# Interface variants of a minibinder against a Collinsella nucleotidyltransferase domain

## The starting interface

The starting design was a 93-residue minibinder that lay with two helices against a polymerase beta nucleotidyltransferase domain-containing protein from Collinsella. All structures were predicted, and binding outcomes were computed from those structures rather than measured.

Target sequence: MSAADEVSMRERAHRAIAELIRPVCASHPCVEKAYVYGSYARGDFNELSDVDLWIILDRDNFDIPMTEYVDIQTELRHALKCPTDCVTAVAPDQLGKLFHPIMRDKVLVYDRTAD

Starting binder sequence: SPELLKALKQAAKEVKGNPELGKAASEYLKAMEAGSAGAAIEGKLQFLKAIAENFGKVDPAAKKALRDFLLVVKKESPNYLFRKAIDQLIANH

A model of the two together, with the target as the first chain:
Amino acid sequence: MSAADEVSMRERAHRAIAELIRPVCASHPCVEKAYVYGSYARGDFNELSDVDLWIILDRDNFDIPMTEYVDIQTELRHALKCPTDCVTAVAPDQLGKLFHPIMRDKVLVYDRTAD
Amino acid sequence: SPELLKALKQAAKEVKGNPELGKAASEYLKAMEAGSAGAAIEGKLQFLKAIAENFGKVDPAAKKALRDFLLVVKKESPNYLFRKAIDQLIANH
Repeated sequence: MSAADEVSMRERAHRAIAELIRPVCASHPCVEKAYVYGSYARGDFNELSDVDLWIILDRDNFDIPMTEYVDIQTELRHALKCPTDCVTAVAPDQLGKLFHPIMRDKVLVYDRTAD
Repeated sequence: SPELLKALKQAAKEVKGNPELGKAASEYLKAMEAGSAGAAIEGKLQFLKAIAENFGKVDPAAKKALRDFLLVVKKESPNYLFRKAIDQLIANH
């Protein structure tokens, strides 16, 4: 596989994830942004890879009950139709050992304010 | 986590009389025992939702077992907002 083919596959994966999660994220106004990280962000995923998402929630304007936390994660897992890990920390310092992998790899795939 | 599994087994025992909680606990326990990470995540999410919807509807023994389970989940989670949601759920019941 050429380097150009790898870039194309990575960009297609990012677009596919964005398209699949957009209805879920839009139906939950508290979702401000979503990033993919890990193998799907880097493009080195395979058929066994999890989709790794970092979800930024707007707790300044929303009271977010546990049921909504669960619904968001469940709906994203169902929309992507593959294993999905979600992190719902609002700030980088709440990411713990995930901080460096996320900051290194993250790709924006949803923004509540974007066209 | 051995502590999480122990708390889940006790919770599953105490909530058998509640259809939604009993089913969710049993499915989560089966997923953990099967060793599938994806199934265990899904089972955990569905059991947490069942707890949030039914916590006020169970007897004191079940409530204690569920509270103990929630405290283990909180202790093992680095997710700040998730930890706050657990605190709020416990405080309201």

On binder helix 3, Gly38, Ile41 and Glu42 gathered around target Arg77, while binder Leu45 rested on target Val70 and Gln73, and binder Lys49 formed a salt bridge with target Asp71. Helices 3 and 5 both covered target Met66. Binder Asn79, Tyr80 and Leu81, where a loop entered helix 5, reached a patch that included target Leu57, Tyr69, Thr88 and Gln94.

Each step edited the baseline, meaning the best binder up to that point, and was compared with it.

## Polar positions on helix 3

In step 1, predicted affinity decreased as a result of p.Glu53Asn. Binder Glu53 had only grazed target Thr67, and the variant could not be placed reliably on the target. The edit shortened the side chain and removed its charge, but so marginal a contact did not explain the loss. Glu53 was retained.

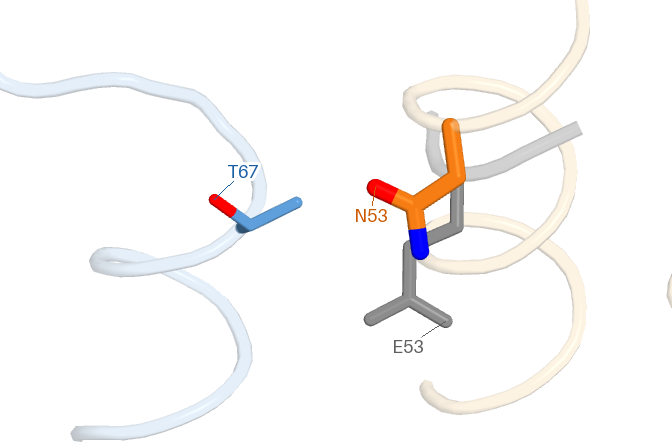
The p.Glu53Asn edit beside target Thr67, with the old side chain in gray, the new one in orange and the target in blue. Throughout, dashed lines are the polar contacts of just the one model drawn; the discussion ignores those that don't recur across predictions.

For the p.Gln46Asp variant of step 2, the interface was predicted to bind far worse. Binder Gln46 had formed a hydrogen bond with target Thr74, whereas the variant had no dependable binding arrangement. The shorter aspartate may have failed to reach the threonine, and it is also generally less favorable within a helix. The starting design remained the baseline.

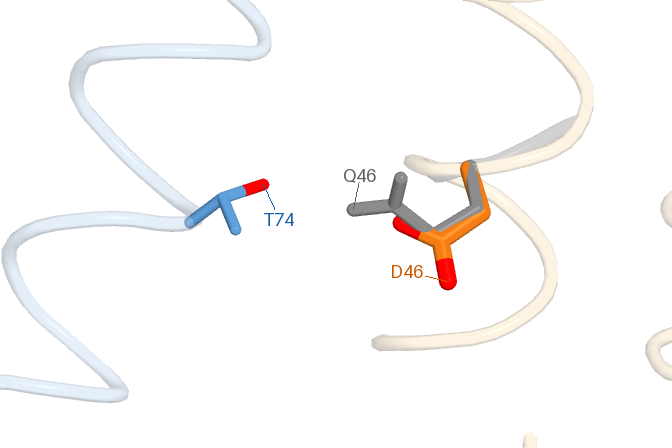
The p.Gln46Asp edit and target Thr74, with the variant superimposed on the baseline's pose.

## The start of helix 5

In step 3, the p.Phe82Leu variant's affinity was estimated to be higher than that of the baseline. Binder Phe82 had leaned on target Met66, and Leu82 lay against target Tyr69 instead. Binder Gly38 gained a hydrogen bond between its backbone and that of target Pro83, and binder Ile41 reached target Thr84 and Asp85, although binder Asn79 let go of target Thr88. The smaller, still hydrophobic side chain may have allowed the helices to settle more comfortably. The edit was carried forward.

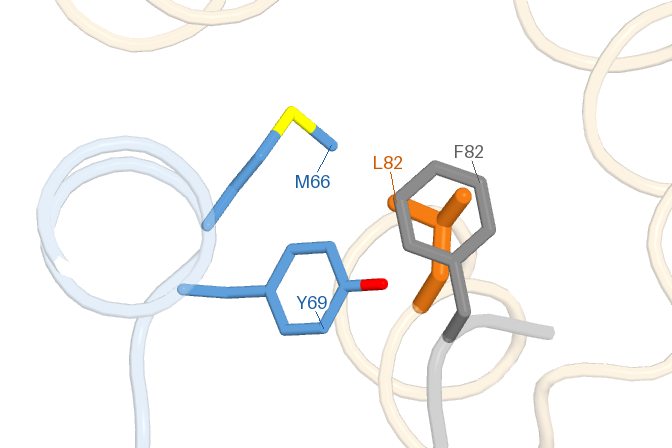
The p.Phe82Leu edit with target Met66 and Tyr69.

As a result of p.Leu81Ile in step 4, computed affinity increased. Binder Ile81 kept the leucine's contacts with target Leu57 and Arg59 and added target Ile64, while a backbone hydrogen bond between binder Tyr80 and target Gln94 disappeared. Isoleucine matches leucine in size but branches nearer the backbone, so the gain probably reflected a better fit to this largely hydrophobic patch. The variant became the baseline.

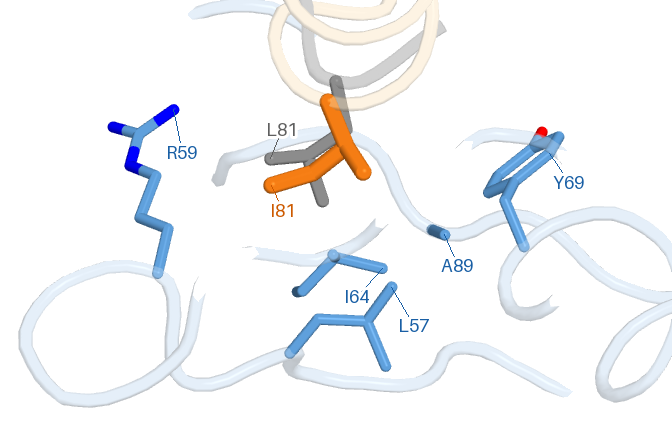
The p.Leu81Ile edit among target Leu57, Arg59, Ile64, Tyr69 and Ala89.

## Nonpolar positions on helix 3

For the p.Ala37Leu + p.Leu48Ala variant of step 5, modelled binding was far worse. Binder Ala37 had brushed target Pro83, and Leu37 found no consistent partner. Binder Leu48 had covered target Met66, but the binder now adopted a different pose in which Ala48 only skimmed target Met9. Lost hydrophobic cover at position 48 or added bulk at position 37 could have been responsible, and this step did not separate them. Neither edit was kept.

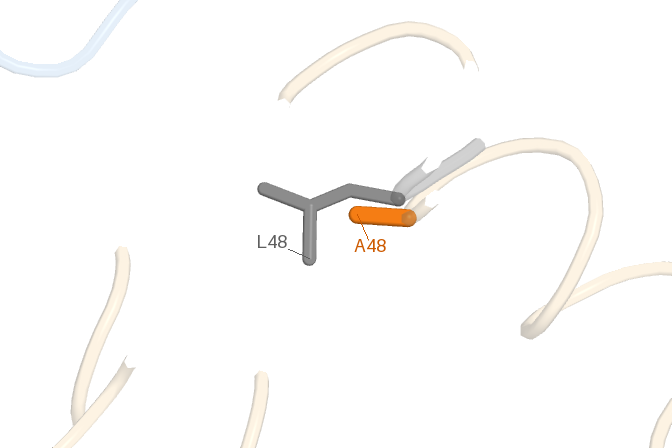
The p.Leu48Ala edit, with the baseline superimposed on the variant's pose and no target residue near enough to be drawn.

## The loop before helix 5

In step 6, the p.Asn79Met variant's affinity was estimated to be far below the baseline's. Binder Asn79 had been hydrogen-bonded to target Tyr69 and had nestled against both it and target Val90. Met79 touched target Val87 instead. Binder Ile81 exchanged target Ile64 for Tyr69, and binder Gly38 lost its bond to target Pro83. The site appeared to suit a short hydrogen-bonding side chain better than a long nonpolar one, and the edit was dropped.

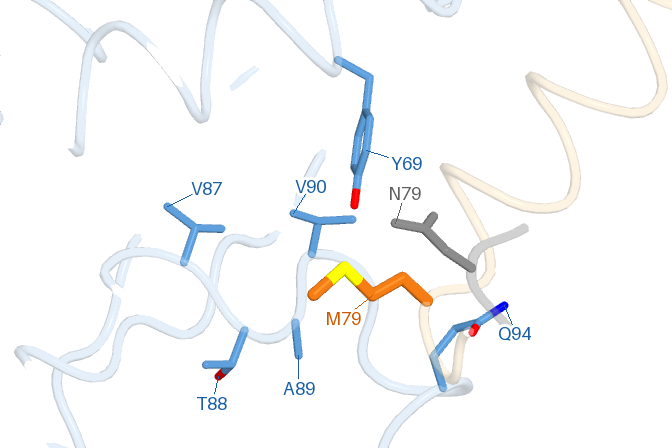
The p.Asn79Met edit with target Tyr69, Val87, Thr88, Ala89, Val90 and Gln94.

With p.Pro78Lys + p.Asn79Asp in step 7, predicted affinity increased. Binder Lys78 lay along target Gln94, replacing a backbone hydrogen bond made at the proline. Binder Asp79 kept the asparagine's hydrogen bond to target Tyr69, left target Val90, and both touched and hydrogen-bonded to target Thr88. Binder Ile81 and Leu82 gained contact with target Tyr69 and Met66, respectively, while binder Gly38 and Ile41 lost their links to the target stretch from Pro83 to Asp85. A carboxylate is well suited to accepting bonds from two hydroxyl groups, which may have helped, but neither edit was tested alone. Both entered the baseline.

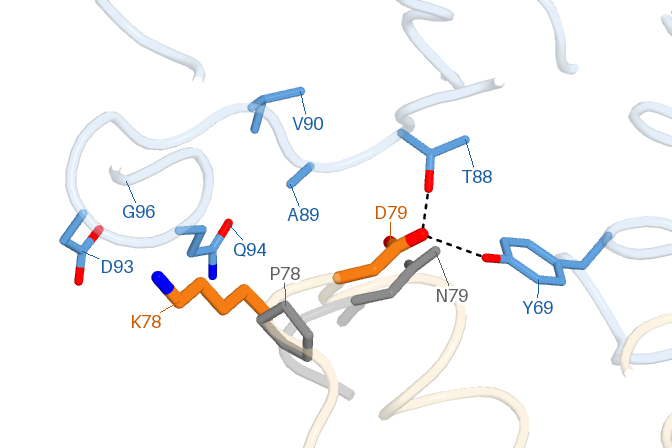
The p.Pro78Lys + p.Asn79Asp edits with nearby target residues, including Tyr69, Thr88, Val90 and Gln94.

## Helix 3 opposite target Arg77

For the p.Gly38Asn variant of step 8, the interface was predicted to bind better. In the baseline, binder Gly38 had made only glancing contact with target Arg77. Asn38 engaged that arginine through backbone and side-chain hydrogen bonds and also rested on target Pro83. Glycine has no side chain, so the amide probably supplied a useful polar partner in previously unused space. The edit was carried forward.

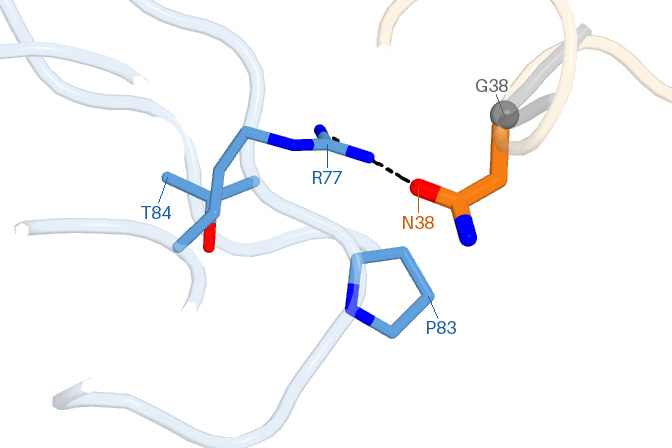
The p.Gly38Asn edit with target Arg77, Pro83 and Thr84.

In step 9, the p.Leu45Ile variant's estimated affinity was much lower than that of the baseline. Binder Leu45 had spanned target Val70, Gln73 and Thr74, of which Ile45 reached only Gln73. Binder Asn38 switched its hydrogen bonding from target Arg77 to Asp50, and binder Ile41 also left the arginine, although binder Gln46 regained its bond to target Thr74. Branching near the backbone, favorable at position 81, seemed here to fit the target helix poorly. Leu45 was retained.

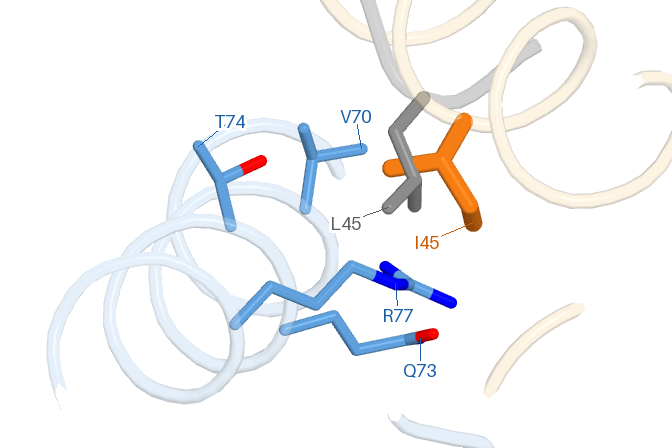
The p.Leu45Ile edit facing target Val70, Gln73, Thr74 and Arg77.

## The loop and the far end of helix 5

After p.Asp79Ser + p.Leu89Phe in step 10, computed affinity held about level. Binder Ser79 preserved the aspartate's hydrogen bond and packing with target Thr88, but not its bond to target Tyr69. Binder Phe89 reached target Met66, whereas Leu89 had by then lacked a stable contact. Binder Leu70 also gained that methionine as binder Leu48 and Ala52 lost it, with Leu48 moving to target Val70, and binder Leu45 left target Thr74. Gains and losses may have cancelled, though the separate effects were unresolved. The baseline was unchanged.

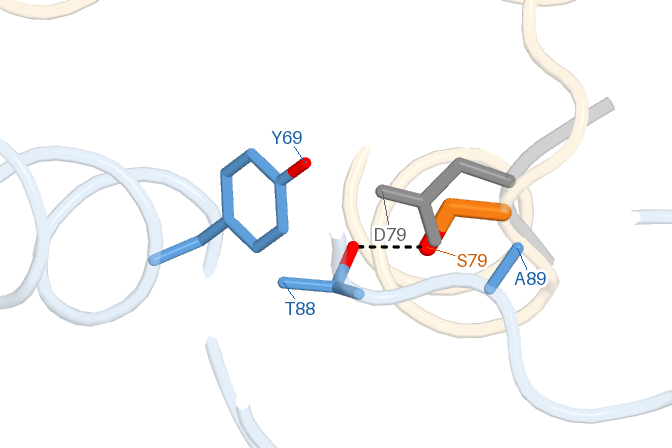
The p.Asp79Ser edit with target Tyr69, Thr88 and Ala89.

## The hydrophobic face of helix 3

For the p.Leu45Ser variant of step 11, the interface was expected to bind far worse. Binder Ser45 formed a hydrogen bond with target Arg77 in place of the leucine's packing across target Val70, Gln73 and Thr74. Binder Asn38 lost its bonds to the arginine and binder Lys49 came off target Val70, while binder Asp79 gained packing against target Tyr69. The new polar contact apparently could not replace the buried nonpolar surface, and the edit was dropped.

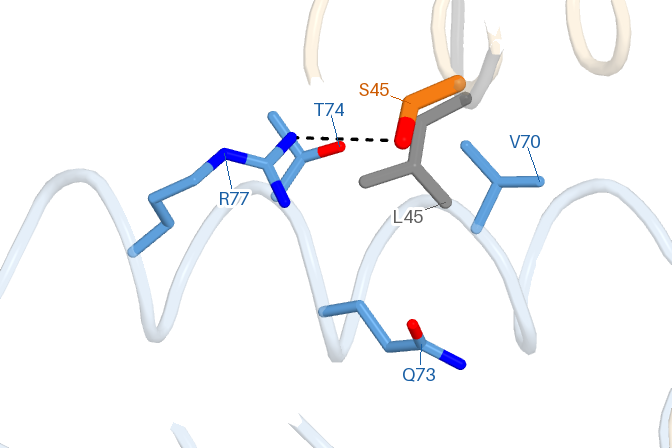
The p.Leu45Ser edit facing target Val70, Gln73, Thr74 and Arg77.

In step 12, the p.Ile41Glu variant's affinity was estimated to be lower than the baseline's. Binder Ile41 had pressed against target Arg77, whereas Glu41 only grazed target Gln73 and Arg77 and formed no salt bridge. The arginine already had an acidic partner in binder Glu42, so nonpolar support may have been worth more than another negative charge. Ile41 was retained.

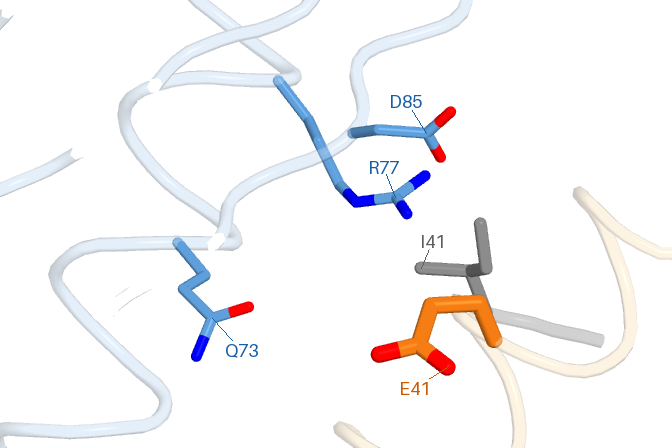
The p.Ile41Glu edit with target Gln73, Arg77 and Asp85.

As a result of p.Leu48Lys in step 13, predicted affinity decreased. Binder Lys48 lay on target Val70 instead of the leucine's partner, target Met66. Binder Leu70 picked up the methionine, and at target Thr74 a hydrogen bond from binder Gln46 replaced packing by binder Leu45. A charged side chain was probably a poorer cover for the methionine, a reading also consistent with the loss seen when Leu48 was trimmed in step 5. The edit was not kept.

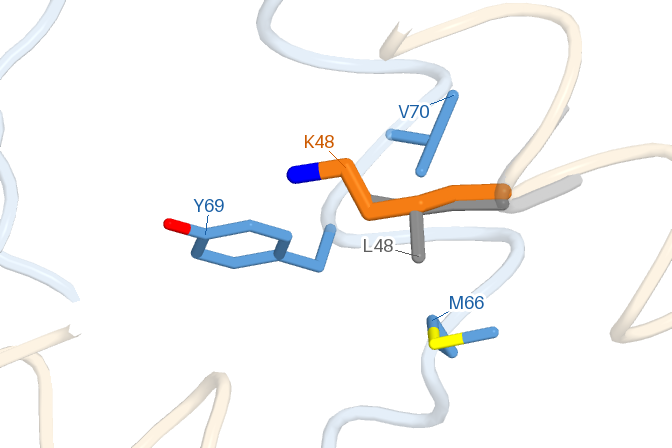
The p.Leu48Lys edit with target Met66, Tyr69 and Val70.

## Helix 5 opposite target Arg59 and Gln94

For the p.Tyr80Gln variant of step 14, modelled binding was about the same. Binder Tyr80 had rested against target Arg59 and Gln94, and Gln80 touched both only lightly. The aromatic ring's contacts therefore seemed to contribute little. The baseline kept Tyr80.

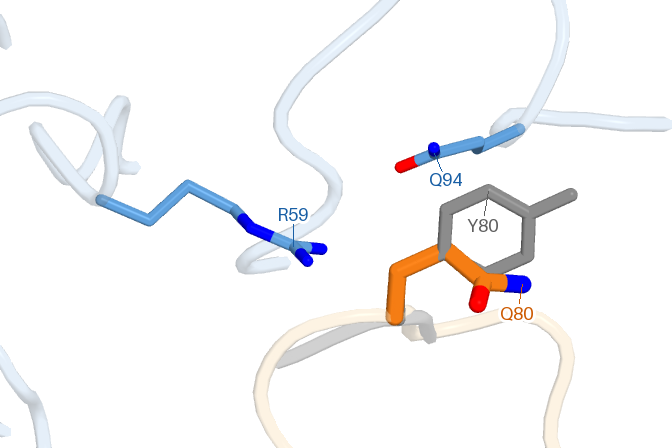
The p.Tyr80Gln edit with target Arg59 and Gln94.

## Helix 3 opposite target Gln73 and Arg77

In step 15, the p.Leu45His variant's affinity was estimated to fall below that of the baseline. Binder His45 kept the leucine's contacts with target Val70 and Gln73, lost target Thr74 and hydrogen-bonded to target Arg77. Binder Gln46 bonded to the threonine, but binder Asn38 and Ile41 both lost their hold on the arginine. Histidine preserved more of the original packing than isoleucine or serine had, which may explain its milder penalty. Leu45 was retained.

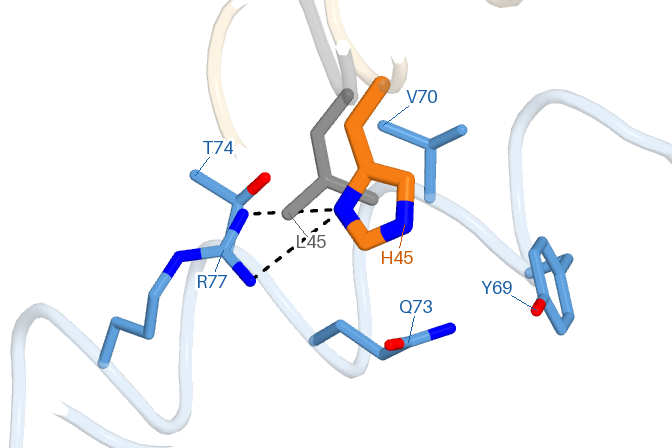
The p.Leu45His edit with target Tyr69, Val70, Gln73, Thr74 and Arg77.

With p.Ile41Asp in step 16, computed affinity decreased. Binder Asp41 scarcely reached target Arg77, against which the isoleucine had packed. As with glutamate, an acidic group near the arginine produced no salt bridge and apparently did not make up for the lost packing. The edit was dropped.

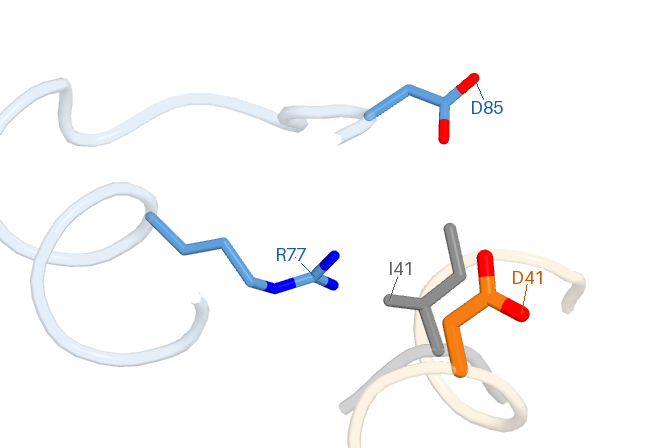
The p.Ile41Asp edit with target Arg77 and Asp85.

## The interface as a whole

The best design was the baseline established in step 8, which carried p.Gly38Asn + p.Pro78Lys + p.Asn79Asp + p.Leu81Ile + p.Phe82Leu. It was predicted to bind far better than the starting design, and its interface was modelled with confidence.

Final binder sequence: SPELLKALKQAAKEVKGNPELGKAASEYLKAMEAGSANAAIEGKLQFLKAIAENFGKVDPAAKKALRDFLLVVKKESKDYILRKAIDQLIANH

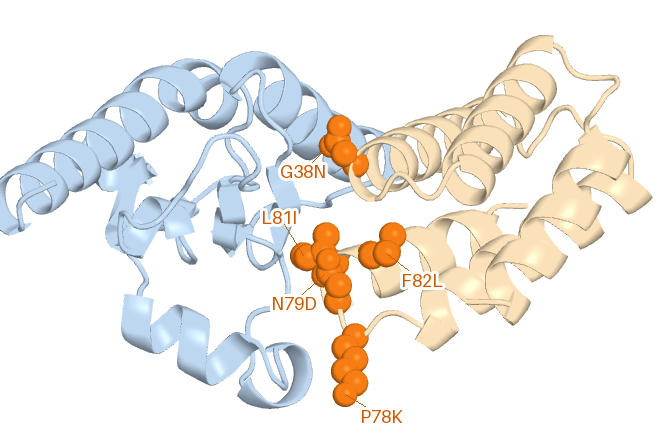
The whole final complex, with the target in pale blue, the binder in pale orange and the side chains that differ from the start as orange spheres.

On helix 3, the predictions favored surrounding target Arg77 with a hydrogen-bonding asparagine at binder position 38 and a nonpolar isoleucine at 41. They favored leucine at 45, across target Val70, Gln73 and Thr74, and at 48, over target Met66. Salt bridges from binder Glu42 to target Arg77 and from binder Lys49 to target Asp71 completed this face, although neither was tested by an edit.

Around helix 5, the predictions favored aliphatic side chains, with isoleucine at binder position 81 against target Leu57, Arg59 and Ile64, and leucine rather than phenylalanine at 82 against target Met66 and Tyr69. Binder position 79 suited a short polar residue able to bond with target Tyr69 or Thr88, with aspartate faring best in combination with binder Lys78. Position 80 tolerated the loss of its ring.

The predictions argued against acidic residues at binder positions 41 and 46, lysine at 48, asparagine at 53 and methionine at 79. They also disfavored every replacement tried for binder Leu45, even the closely related isoleucine, and each of those replacements broke the modelled bonds between binder Asn38 and target Arg77.